The target is the bacterial flagellar assembly factor FliW.

Target sequence: METKTQQIILSRLGEKQIDLNKVIAFPRGLFGFESSRRFILCRIRQDSPFLMLQDVDNSALGLIVTDPFDFVPDYSLKVEDCDADVLGTSNVDEISVIVTVSIPHGEPEKTSLNLCGPILINTSTRVGVQAPQLDPACKSVLLRDL

Starting minibinder sequence: GLYFINGIYVEAVKSEEDFKLLRKIINGKNATVEDFKELRKRFDKEELKEIFKLFGLSYEDQVKKYQ

Co-folded model of the target and the binder:
């Protein structure tokens, strides 16, 4: 019986029943949210490529995220050694990559993917880190330009 | 560091210079004969065969392309 691992949290999408075993630890938080240490991925819509990365301890913090390779198949990235150390990357097949999606209020046509700050998740350990891309040519991309 | 090209981890890449050059050749964008010549100095033939295989490319076809 697994009900002891289920918890109701308040998210930006309302109340959600979450599985505590699916919580992702971010030992360094995220840029701009360094004190936020526990997140979960929630569906926004069943058939959407977009998910919510929700702080389980702060209902006001939920970031829209997506798999960048669904939109930019040739997206390439480097993980600096300090970030790789956090991930504990003994098996790179266990690494998932997501990026945040910015949707400007009143201007959804200007939706962009934040490709310079990918978030990496070790799916085996459920540890995540944001790995800033230091190449000065790196840019966010508008979804409509893809 | 860990380098991912087109979402694929490439263990053989050990430097930013290797990374940029290999991306250029794999994606074929603005790649020159000089770029491929430099790539062959940095990686031996067997390494390049294995790397290109990850991306569905043939070493022999790439050699022909950049003659």

Every structure and effect described here is predicted, and none rests on a binding measurement.

The first mutant carries G1R at the binder's N-terminus and scores below the starting design, which remains the baseline. The backbone of G1 donates a hydrogen bond to target D81. Arginine might seem a natural partner for that acid, but the mutant cannot be placed reliably on the target, so there is no evidence of a salt bridge.

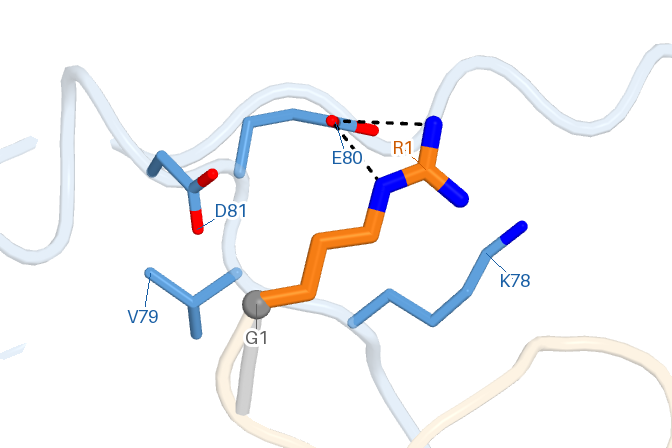
G1R beside target K78, V79, E80 and D81, with the old side chain in gray, the new one in orange and target residues in blue. Throughout, dashed lines are the polar contacts of just the one model drawn; only those that persist from model to model count as bonds in the text.

L2N, in the binder's first strand, is expected to hurt. L2 pairs its backbone with target V79 and rests its side chain against V79 and A84. The mutant has no well-defined binding mode, perhaps because a short, polar amide covers these nonpolar residues poorly.

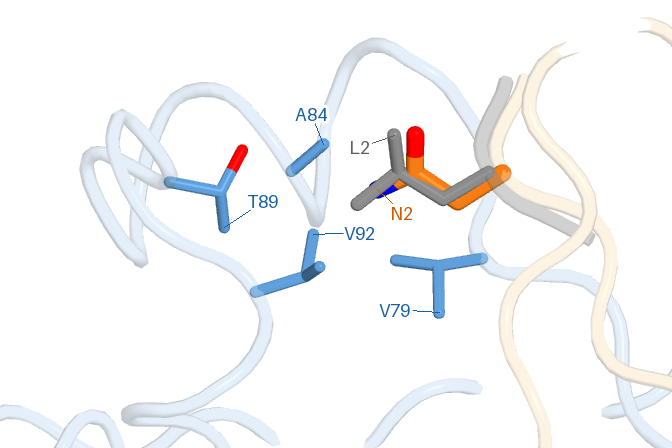
L2N overlaid on the baseline pose, with target V79, A84, T89 and V92.

The loop mutation N6T is predicted to be deleterious. N6 lies against target D74, shares a backbone hydrogen bond with Y75 and bonds to S76 through its own backbone. With threonine, the position of the binder becomes uncertain. Asparagine readily adopts turn conformations that β-branched residues resist, which may matter here.

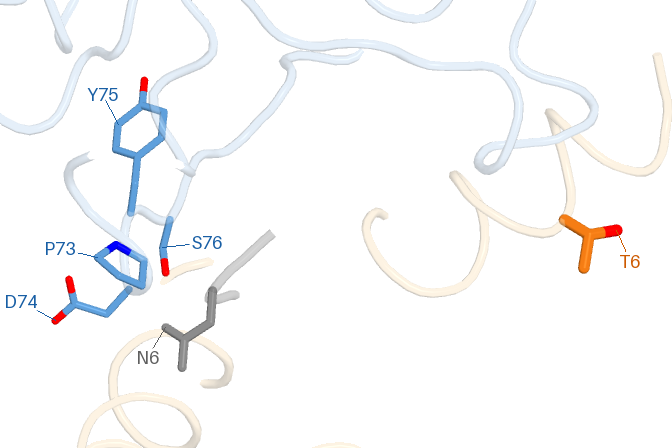
N6T overlaid on the baseline pose, with target P73, D74, Y75 and S76.

Combining Y3M and F4L in the first strand is predicted to destabilize the complex. Y3 lies along target K78 and hydrogen-bonds to it, while F4 pairs with the backbone of L77 and covers L77 and V79. The mutant loses both aromatic rings and yields no dependable model of the complex. Either mutation could be responsible.

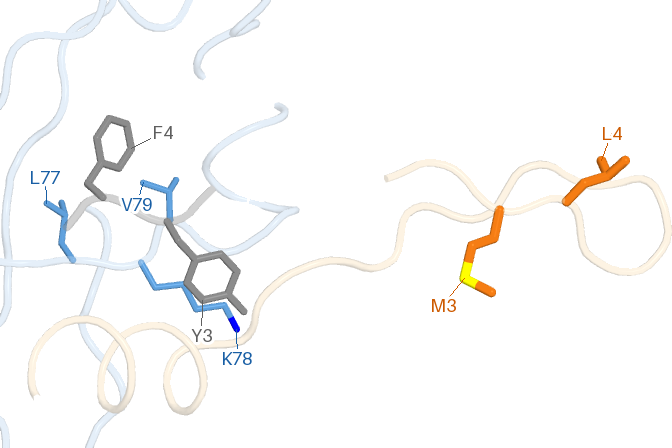
Y3M and F4L overlaid on the baseline pose, with target L77, K78 and V79.

The mutant with E16D and L54K scores above the baseline and replaces it. In the first helix, E16 forms a salt bridge with target K78; the shorter D16 keeps this bridge and also packs against the lysine. Position 54, in the third helix, has no persistent target contact as either leucine or lysine. The closer fit at K78 is a plausible explanation, although an indirect contribution from K54 cannot be excluded.

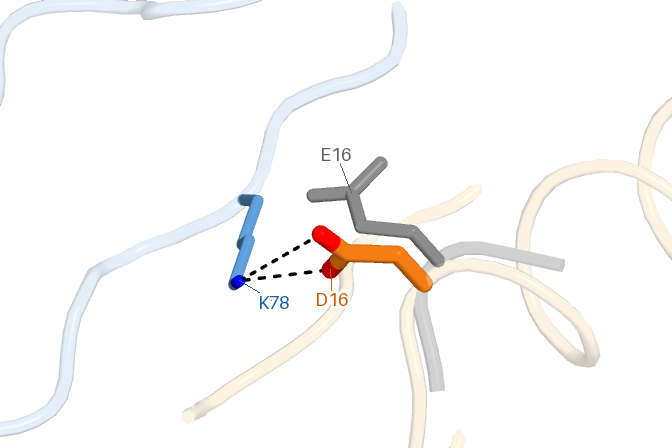
E16D with target K78.

Together, N6S and F19Y are predicted to be highly damaging. N6 holds the binder's loop against target residues D74 to S76, and F19 reaches from the first helix onto S76 and L77. No reliable placement emerges for the mutant. Serine may support the turn less well, or the tyrosine hydroxyl may be hard to accommodate, but the pair does not separate these effects.

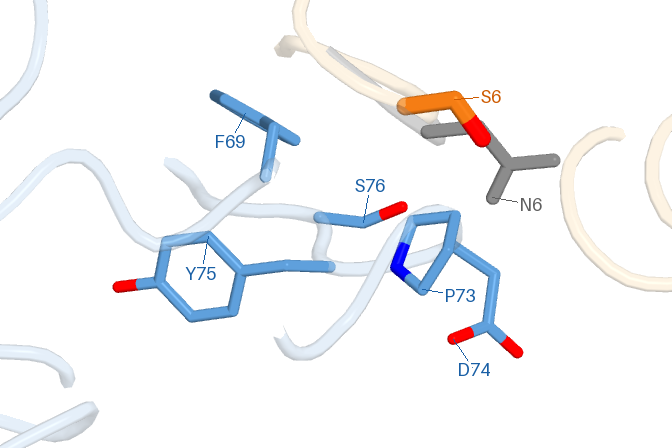
N6S with target F69, P73, D74, Y75 and S76.

N6D on its own scores far below the baseline, and its binding mode is unresolved. Aspartate has nearly the shape of asparagine, but it puts a negative charge where N6 touches target D74. Repulsion is a likely factor, though the results with neutral threonine and serine suggest that the position also favors the amide itself.

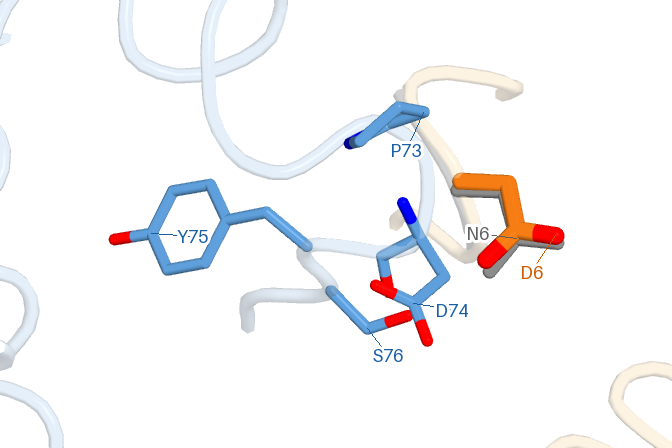
N6D with target P73, D74, Y75 and S76.

The pair L2K and N27H is expected to help, and both mutations enter the baseline. K2 preserves the backbone pairing with target V79 and the contact with A84, but gives up leucine's packing against V79 and T89. Its long aliphatic stem may substitute for leucine in a way that asparagine cannot. In the first helix, N27 only grazes target D74, whereas H27 packs against it and hydrogen-bonds to its backbone. This new anchor could account for the gain, but neither mutation is tested alone.

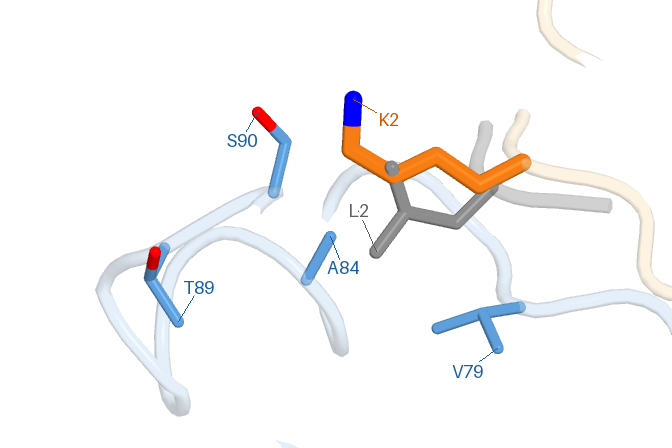
L2K with target V79, A84, T89 and S90.

Introducing G1I and G7K is predicted to destabilize the complex severely. Both glycines bind through their backbones, G1 to target D81 and G7 to Y75, and the mutant leaves the binder without a clear position. G7 follows N6 in the loop and may need a conformation that is easy only for glycine. The bulk of isoleucine at the terminus could also contribute.

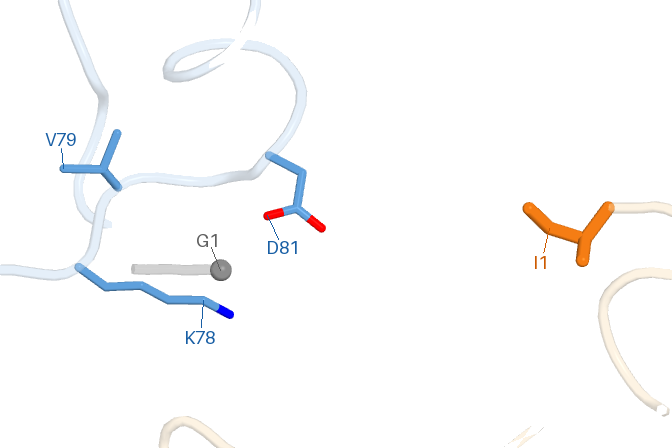
G1I overlaid on the baseline pose, with target K78, V79 and D81.

F4L with the reversion H27N is expected to hurt considerably. In this baseline, F4 spans a hydrophobic patch formed by target L77, V79 and V92, and H27 holds D74. The mutant's contacts cannot be assigned with confidence. Leucine probably covers less of the patch, while asparagine at position 27 previously made only marginal contact, so two parts of the interface may weaken at once.

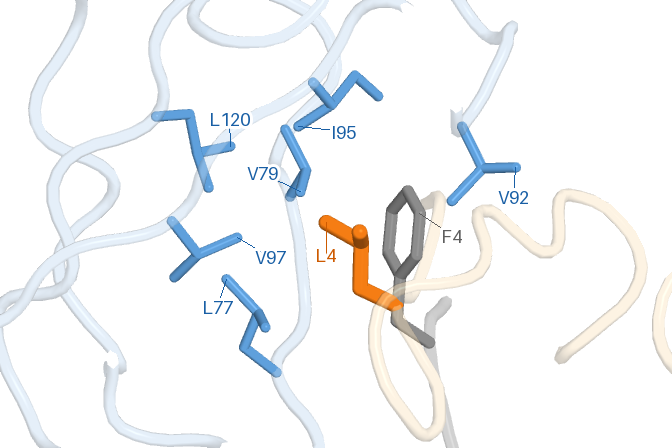
F4L with target L77, V79, V92, I95, V97 and L120.

The mutant combining F19Y and K29L falls far below the baseline and has no trustworthy bound arrangement. F19 sits against target S76 and L77, while K29, in a loop, just brushes D74. F19Y appears in both this mutant and the one with N6S, which casts suspicion on the added hydroxyl. However, leucine at position 29 also removes a positive charge near the acidic D74.

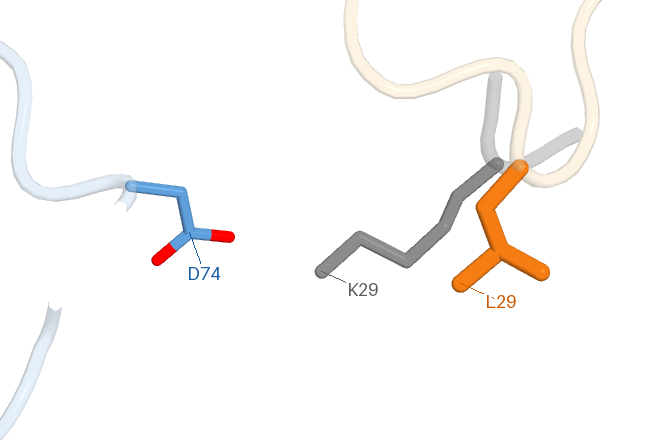
K29L overlaid on the baseline pose, with target D74.

I5L, in the first strand, is predicted to be strongly deleterious. I5 makes only glancing contact with target Y75 and S76, and L5 retains a faint contact with S76 alone. So small a difference does not explain the result. The β-branched isoleucine may instead help keep the binder's own strand in shape.

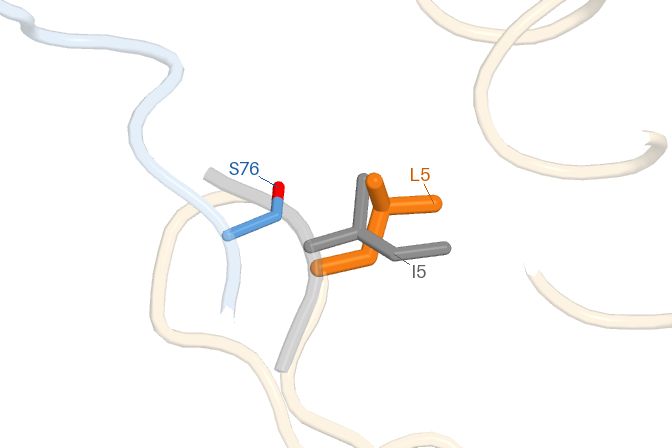
I5L with target S76.

For F19T, the prediction is a large destabilization of the complex. The phenyl ring that reaches target S76 and L77 gives way to a small, polar side chain, and the binder no longer settles into a definite pose. Taken with the tyrosine mutants, this suggests that position 19 needs a side chain that is both large and fully nonpolar.

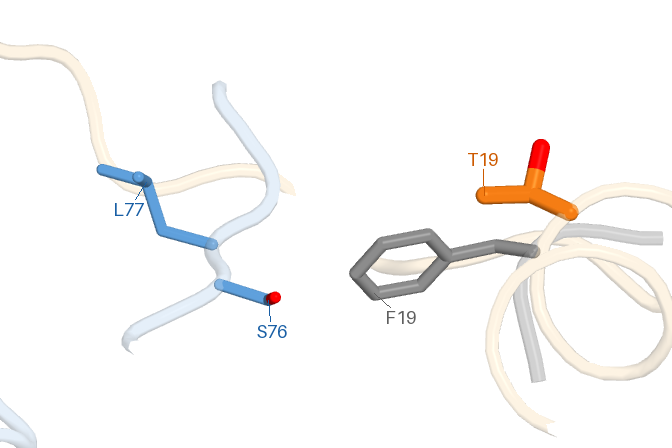
F19T overlaid on the baseline pose, with target S76 and L77.

G1P is predicted to be advantageous and is carried into the baseline. The backbone hydrogen bond from G1 to target D81 disappears, and the proline ring packs against K78 instead. The bond to D81 therefore seems dispensable. A compact, rigid ring may fit beside the lysine and order the start of the strand in a way that arginine and isoleucine do not.

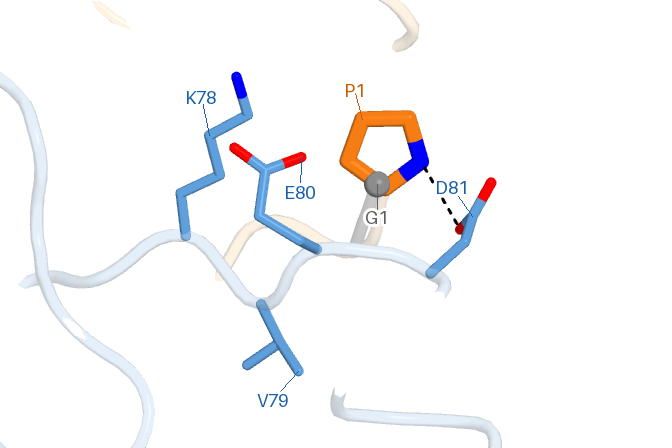
G1P with target K78, V79, E80 and D81.

The I5M mutant scores far below this baseline. Like isoleucine, methionine scarcely meets target Y75 and S76, but the surrounding interface shifts. Binder K2 gains contact with target A84 and S90, and binder F4 with target I95. Meanwhile, G7 loses its backbone hydrogen bond to Y75, Y9 leaves V92, and F19 leaves L77. As with leucine, removing the β-branch may disturb how the strand presents its neighbors to the target.

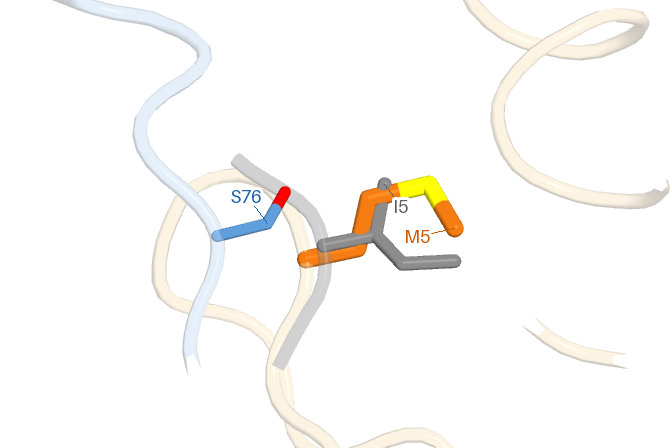
I5M with target S76.

Pairing F4L with the reversion D16E is predicted to be very damaging. F4 covers target L77, V79 and V92, while D16 both packs against K78 and forms a salt bridge with it. The mutant gives no credible placement. Because glutamate also bridges to K78 in the starting design, and every mutant containing F4L scores below its baseline, loss of the phenyl ring is the likelier cause, although F4L is never examined alone.

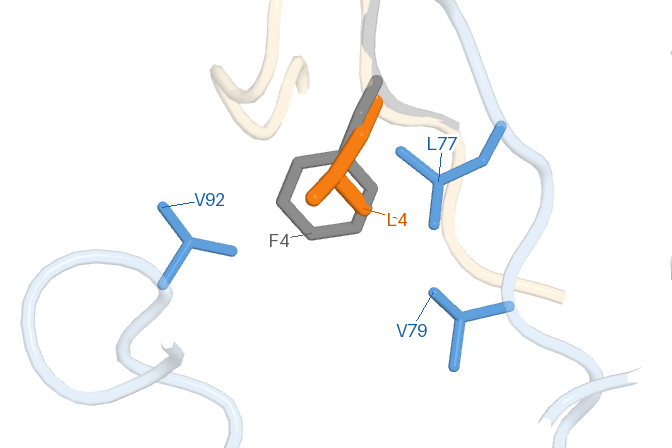
F4L with target L77, V79 and V92.

The best design overall carries G1P, L2K, E16D, N27H and L54K. It scores far above the starting design, and its interface is predicted with confidence.

Final minibinder sequence: PKYFINGIYVEAVKSDEDFKLLRKIIHGKNATVEDFKELRKRFDKEELKEIFKKFGLSYEDQVKKYQ

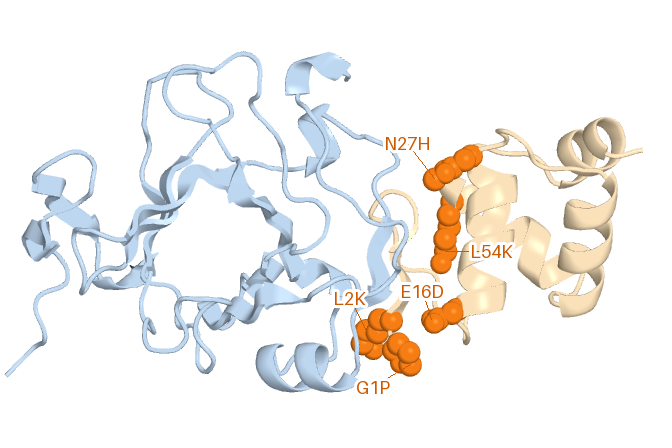
The final complex, with the target in pale blue, the binder in pale orange and side chains that differ from the start as orange spheres.

The predictions favor a binder that pairs its backbone with the exposed strand of FliW and the loop just before it, with binder K2, F4, N6 and G7 hydrogen-bonding to target V79, L77, S76 and Y75. Aromatic side chains cover the adjoining surface: F4 on target L77, V79 and V92, Y9 on V92, and F19 on S76 and L77. Target K78 is best surrounded by proline at binder position 1, tyrosine at 3 and an acid at 16, with aspartate in the preferred design. At target D74, the models favor asparagine at binder position 6 and histidine at 27. Position 2 appears to need an aliphatic stretch, as in leucine or lysine, and position 5 favors isoleucine despite having little target contact.

The predictions disfavor arginine at binder position 1, asparagine at 2, leucine or methionine at 5, threonine or aspartate at 6, and threonine at 19. Y3M, F4L, N6S, G1I, G7K, F19Y and K29L also warrant caution, although the evidence against them comes only from double mutants.